Reading a minibinder interface on a DUF4262 protein

The binder covers an exposed strand of its target, along with nearby helices and loops. That target is a DUF4262 domain-containing protein from Actinomycetes, possibly a single domain of it, and the binder is an 85-residue minibinder.

Target sequence: MNDLQEQAWLDQEDANVRDCVRTYGCFLTYVLAGRKETSTSFCYTTGLFGIGHPELIVFGLSQATAGGLLNLCYARVRDGHDLMPGEIFSFAGAPERVRVEVFPRPGDVLYTANRFYERPDEFSVPAYQLTWDVEGAFPEDAGYPYGPHVQPAPGTFVLDEDDECGCGCGC

Starting binder: GPPPKVTVRKIGGKWYLIYKDNPDEYIELSDELFAPPETVDPEDGFPEEAEESDLEQFQDEDGNLHIRTPYKFRIIIPASFDARQ

This is the structural model for those sequences.
Amino acid sequence: MNDLQEQAWLDQEDANVRDCVRTYGCFLTYVLAGRKETSTSFCYTTGLFGIGHPELIVFGLSQATAGGLLNLCYARVRDGHDLMPGEIFSFAGAPERVRVEVFPRPGDVLYTANRFYERPDEFSVPAYQLTWDVEGAFPEDAGYPYGPHVQPAPGTFVLDEDDECGCGCGC
Amino acid sequence: GPPPKVTVRKIGGKWYLIYKDNPDEYIELSDELFAPPETVDPEDGFPEEAEESDLEQFQDEDGNLHIRTPYKFRIIIPASFDARQ
Repeated sequence: MNDLQEQAWLDQEDANVRDCVRTYGCFLTYVLAGRKETSTSFCYTTGLFGIGHPELIVFGLSQATAGGLLNLCYARVRDGHDLMPGEIFSFAGAPERVRVEVFPRPGDVLYTANRFYERPDEFSVPAYQLTWDVEGAFPEDAGYPYGPHVQPAPGTFVLDEDDECGCGCGC
Repeated sequence: GPPPKVTVRKIGGKWYLIYKDNPDEYIELSDELFAPPETVDPEDGFPEEAEESDLEQFQDEDGNLHIRTPYKFRIIIPASFDARQ
């Protein structure tokens, strides 16, 4: 019965994502940081793959800021200005610069996008990571004020797991 | 053990994560979490101020809480968010 309830929820979410992509061009998924100090939040798109562009993911921002950034990037791509790995750009009225990098193994993270496009993890939709600076410092720079986990280097992000052995029966 | 059953509610203008097995135990969530994205037209679909209704939500078998917003995004509160540690 719980499996049937979960399936009904997922069916409703599939319809919602489809309607949002049709109406607005993309859908956003925001995941809060877990309780570990090394955890970070992230937000990613569903919809850019359908217009010939990798999906986008950004780490360490509030929902409002991440959503705003991703919506601006969507609009740029929609208007024919693809993002390119290695590119650094800014938006008028925003203090941060943004760097574009390939996001490896998006199938481990972008579940909604791969569900929408019916892609198995091994053949995931492609994704780019957007990395923001603070007053000119990107995460690898000496002046960067936050911990390295806030914006993980591409290829180093691991979803928070509660994969501790569920068996407490060490006998 | 199984993940605690939780729900998110707006009470008195503030958002809370509430444990279903002990409603006196709760975590206040940031108001920014449910705000419209900064560059989205503010006319889009945010519920009226002082609304007491809950958003549609579902907690999966792993304990992650999936929350549907009136905007074009979903919020996921991971099971590891539990602050009862």

Every structure here is predicted, and every verdict on binding is inferred from those structures, not measured. Each design makes one substitution in the template, the best binder so far. Substituted residues belong to the binder, and the partners they touch belong to the target.

Problem. Binder Arg74 pairs its backbone with target Leu28 and Tyr30, forms a salt bridge with Glu13, touches Phe27 and hydrogen-bonds to Thr112. What does Arg74→Pro do?

Solution. The design is a poorer predicted binder. Proline keeps only the Phe27 contact and the Tyr30 bond. It has no backbone NH to donate, which probably weakens the pairing between the strands.

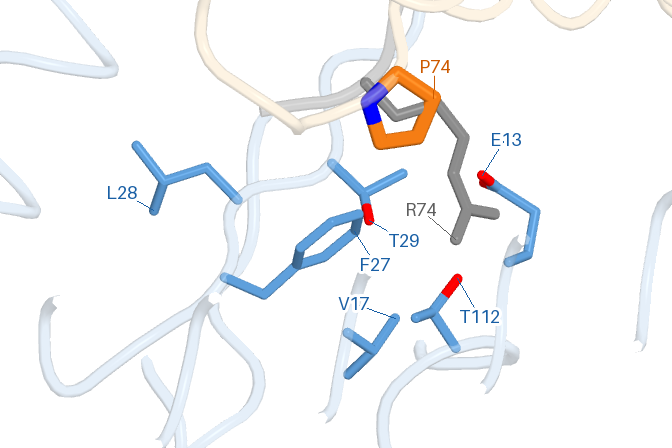
Arg74→Pro near Glu13, Phe27 and Leu28, with the old side chain gray, the new one orange and target residues blue. Each close-up shows one of several predicted models, with close polar atoms joined by dashes; the text follows the consensus of the predictions, so the two can differ.

Problem. Asp82, in a loop, only grazes target Arg35. How does Asp82→Ile fare?

Solution. This is a far better predicted binder, and it becomes the template. Isoleucine also just grazes Arg35, but binder Ser80 now rests against Asp160, giving up a backbone bond to Arg35, and binder Phe81 reaches Gly34. The loop may settle more favorably, though direct contacts at position 82 do not explain the gain.

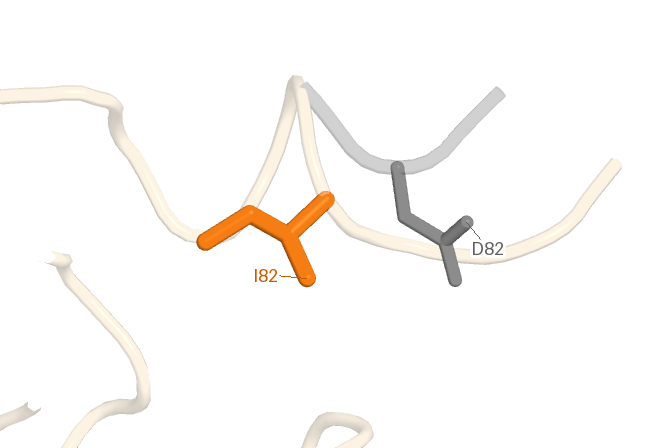
Asp82→Ile, with no target residue close enough to draw.

Problem. Phe73, on the pairing strand, lies against target Leu28 and Gln63. What follows from Phe73→Ile?

Solution. Predicted binding is about the same, so the template stays. Isoleucine keeps both partners and adds Tyr30, suggesting that a branched hydrophobic side chain can stand in for the ring.

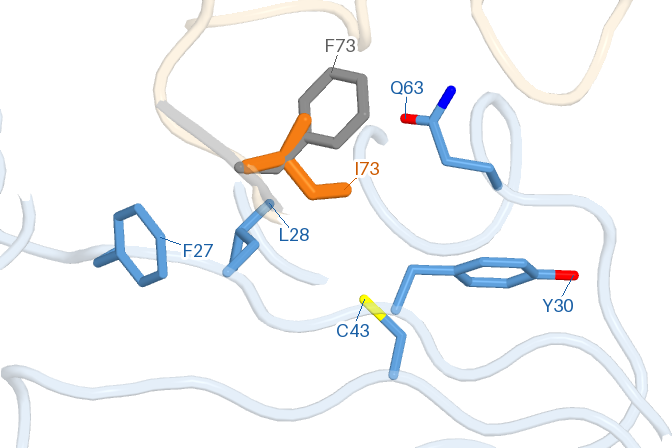
Phe73→Ile beside target Leu28, Tyr30 and Gln63.

Problem. Arg74 still has its salt bridge to target Glu13 and its backbone pairing. What about Arg74→Thr?

Solution. The prediction hardly moves, and arginine stays. Threonine hydrogen-bonds to Glu13, touches Phe27 and preserves the pairing with Leu28 and Tyr30. Set beside proline, it suggests that the backbone matters more here than the charge.

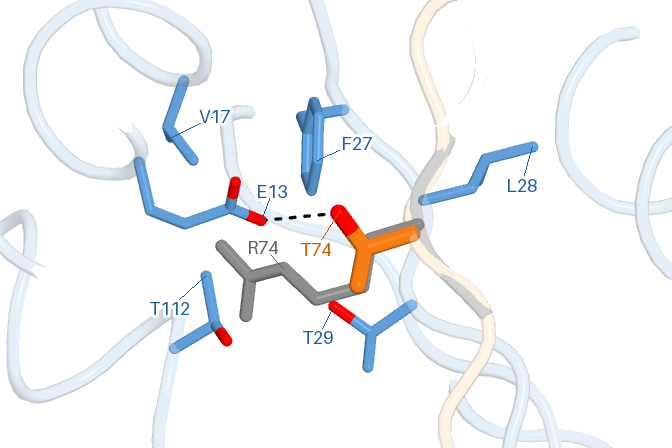
Arg74→Thr with target Glu13, Phe27 and Leu28.

Problem. Loop residue Lys72 touches target Cys20 and Tyr24, hydrogen-bonds to Asn71 and pairs its backbone with Leu28. Where does Lys72→Arg rank?

Solution. It is a comparable predicted binder and is not carried forward. Arginine loses the Asn71 bond but keeps the other partners, so either long, positive side chain seems to serve.

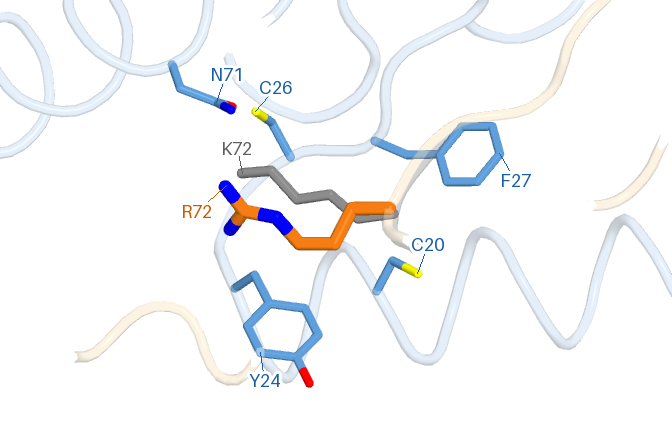
Lys72→Arg among target Cys20, Tyr24 and Asn71.

Problem. Phe46 leans on target Tyr24 from a loop. What happens with Phe46→Val?

Solution. Little changes in predicted binding, and the template stands. The smaller valine has no steady partner, and binder Asp44 also leaves Tyr24. These contacts apparently contribute little.

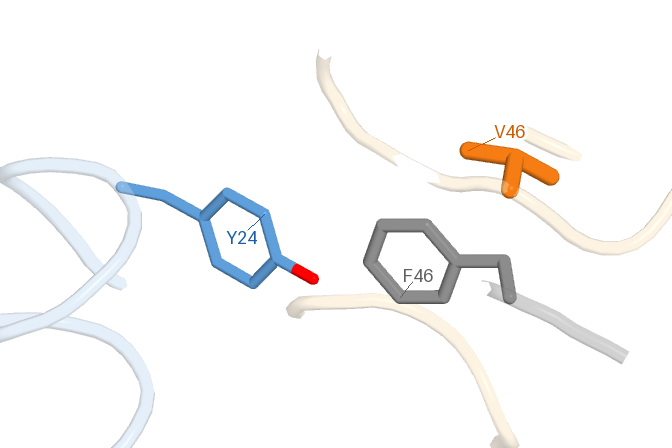
Phe46→Val next to target Tyr24.

Problem. Tyr19, on the binder's second strand, only brushes target Arg35. What would you expect of Tyr19→Met?

Solution. The result is a far poorer predicted binder. Methionine makes no lasting target contact, while binder Thr39 loses Leu72 and binder Asp44 and Phe46 lose Tyr24. The tyrosine may support the binder's own fold, since its faint target contact cannot account for the drop.

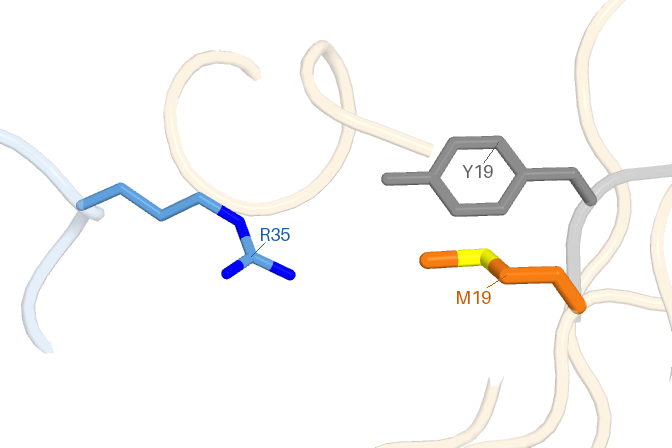
Tyr19→Met near target Arg35.

Problem. Ile75, on the pairing strand, makes only glancing contact with target Tyr30. How does Ile75→Met compare?

Solution. It gives a poorer predicted binder. Methionine likewise skims Tyr30, but binder Leu33 loses its Tyr30 contact and binder Lys72 its Asn71 bond. The β-branched isoleucine, well suited to strands, may hold this region in place better.

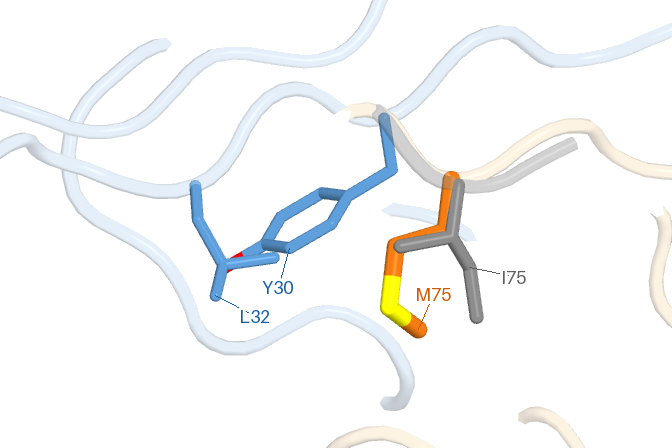
Ile75→Met beside target Tyr30 and Leu32.

Problem. Loop residue Ser80 touches target Asp160 and hydrogen-bonds to it. What comes of Ser80→Tyr?

Solution. A poorer predicted binder results. Tyrosine spreads over Gly34, Asp160 and Glu161, but the hydrogen bond is gone. Broader contact apparently does not replace a small, well-placed hydroxyl at this acidic patch.

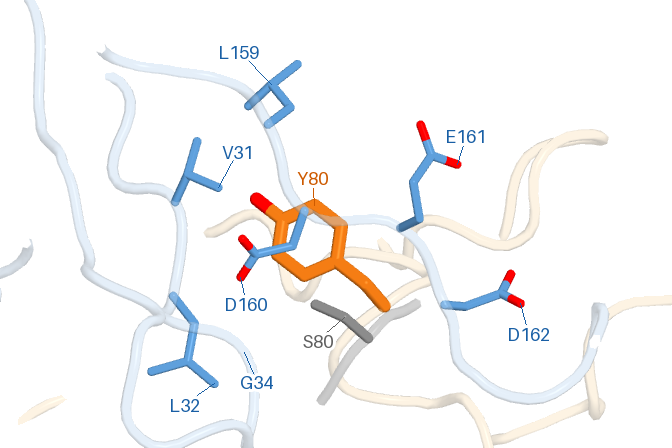
Ser80→Tyr with target Gly34, Asp160 and Glu161.

Problem. Asp44, in a loop, meets target Tyr24 through packing and a backbone hydrogen bond. What does Asp44→Gln change?

Solution. The design is neither a better nor a poorer predicted binder, so aspartate stays. Glutamine lies against target Tyr74 instead, and binder Asp41 and Glu43 form salt bridges with Arg78. The shifted arrangement looks like an even trade.

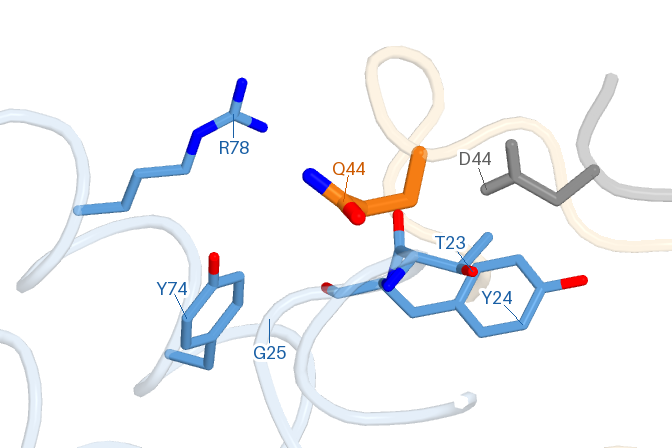
Asp44→Gln, with the old binder laid onto the new pose, near target Tyr24, Tyr74 and Arg78.

Problem. Return to Tyr19 and its faint contact with target Arg35. How does Tyr19→Gln do?

Solution. Glutamine makes a poorer predicted binder, without any steady target contact of its own. Neither a hydrophobic nor a polar flexible chain matches tyrosine, which points to a structural role for the ring without proving one.

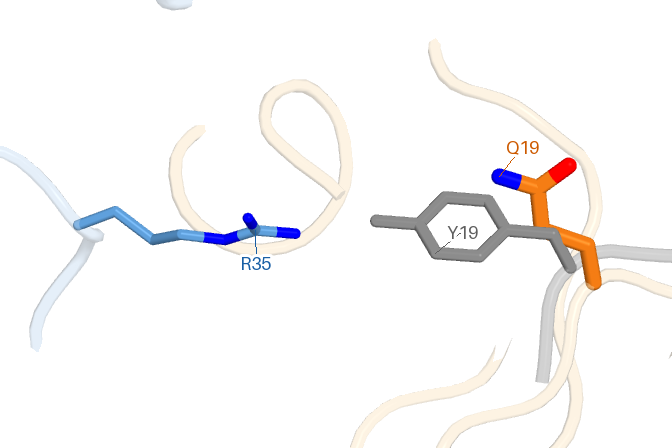
Tyr19→Gln near target Arg35.

Problem. Loop residue Phe81 covers target Leu32, Gly34 and Arg35, with a backbone hydrogen bond to Arg35. What is the effect of Phe81→Glu?

Solution. This design is a far poorer predicted binder. Only the backbone bond survives, and binder Ser80 lets go of Asp160. A carboxylate is ill suited to covering leucine, and losing the ring probably loosens the surrounding loop.

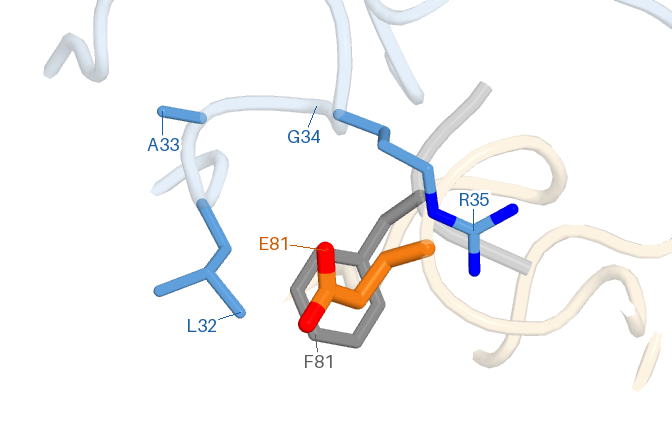
Phe81→Glu against target Leu32, Gly34 and Arg35.

Problem. Binder Ala35, in a loop, makes a backbone hydrogen bond to target Gln63. Does Ala35→Gln matter?

Solution. Predicted binding stays level, and alanine is retained. Glutamine makes the same bond, which presumably depends little on the side chain.

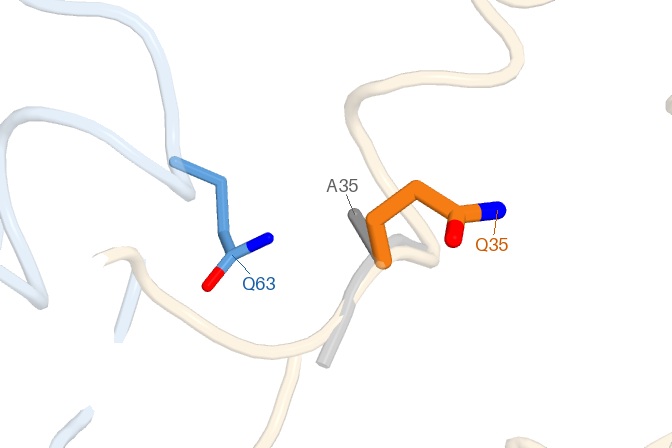
Ala35→Gln beside target Gln63.

Problem. Thr39 touches Leu72 on a target helix from a binder loop. Where does Thr39→Asn lead?

Solution. It yields a better predicted binder, the new template. Asparagine keeps Leu72, touches Gly68 and hydrogen-bonds to that glycine's backbone. Glycine leaves the helix backbone accessible, and an amide reaching it is a likely source of the gain.

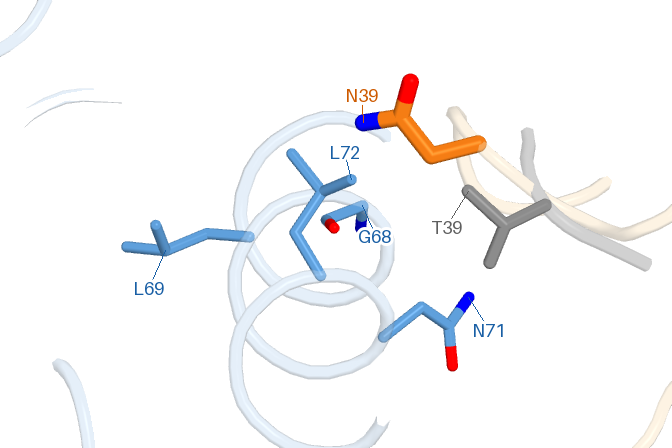
Thr39→Asn with target Gly68 and Leu72.

Problem. In this template, Arg74 touches target Glu13, Phe27 and Thr29 and bonds to Leu28, Tyr30 and Thr112. How does Arg74→Thr fare now?

Solution. Again it is an equivalent predicted binder, and arginine remains. Threonine hydrogen-bonds to Glu13 and keeps the Phe27 contact and the backbone pairing, which seems to be enough.

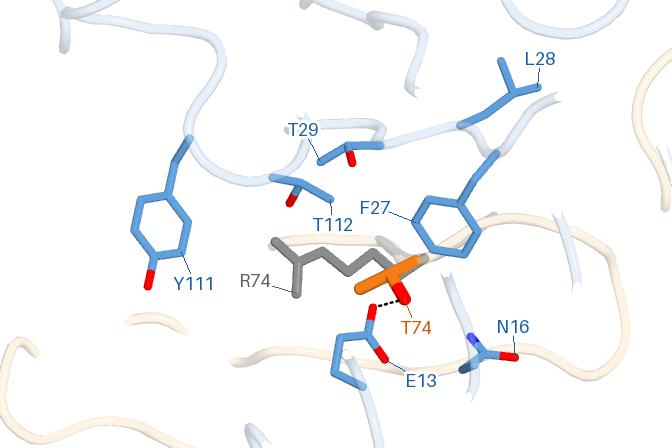
Arg74→Thr near target Glu13, Phe27 and Thr29.

Problem. Asn39 sits against target Gly68 and Leu72, bonded to the glycine's backbone. What does Asn39→Gly bring?

Solution. The outcome is a poorer predicted binder. Glycine has no steady target contact, supporting the idea that this position benefits from a side chain that reaches the helix. Added loop flexibility may also cost something.

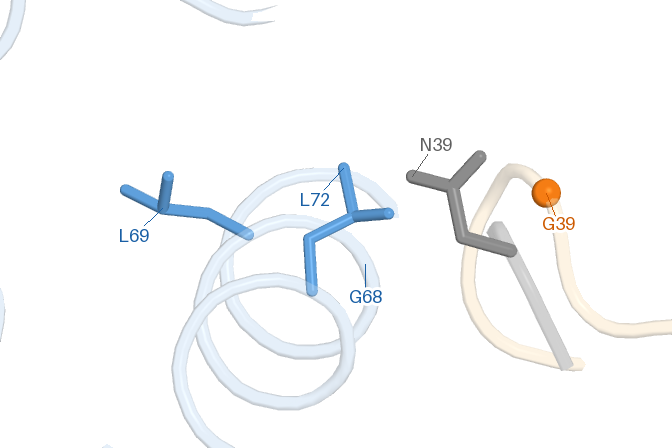
Asn39→Gly beside target Gly68, Leu69 and Leu72.

The best design overall carries Asp82→Ile and Thr39→Asn. It is a far better predicted binder than the start, with a confidently modelled interface.

Final binder: GPPPKVTVRKIGGKWYLIYKDNPDEYIELSDELFAPPENVDPEDGFPEEAEESDLEQFQDEDGNLHIRTPYKFRIIIPASFIARQ

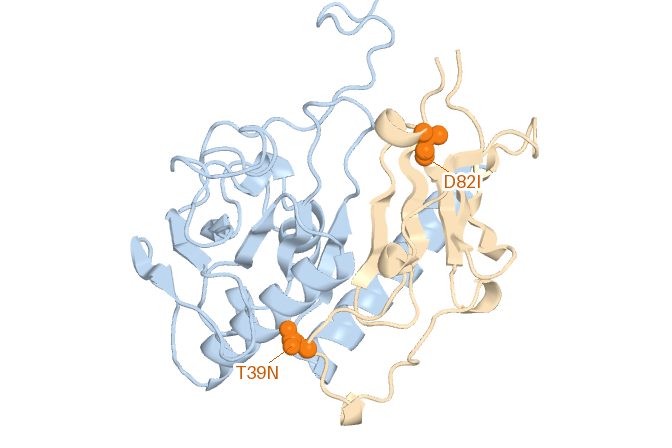
The final complex, with the target pale blue, the binder pale orange and the side chains of Ile82 and Asn39 as orange spheres.

What, then, does this target want? The predictions favor a binder whose backbone at positions 72, 74 and 76 pairs with target Leu28, Tyr30 and Leu32. Lysine or arginine serves at binder position 72, phenylalanine or isoleucine at 73, and arginine or threonine at 74. In the binder's loops, they favor an amide at 39 to reach Gly68, a small hydroxyl at 80 for Asp160, a hydrophobic ring at 81 over Leu32, and isoleucine rather than aspartate at 82. Binder Glu56, Phe58, His66 and Arg68 gather around target Trp9, but their preferences are untested.

The predictions disfavor proline at binder position 74, glycine at 39, tyrosine at 80 and especially glutamate at 81. They also favor keeping binder Tyr19 and Ile75, although both scarcely reach the target.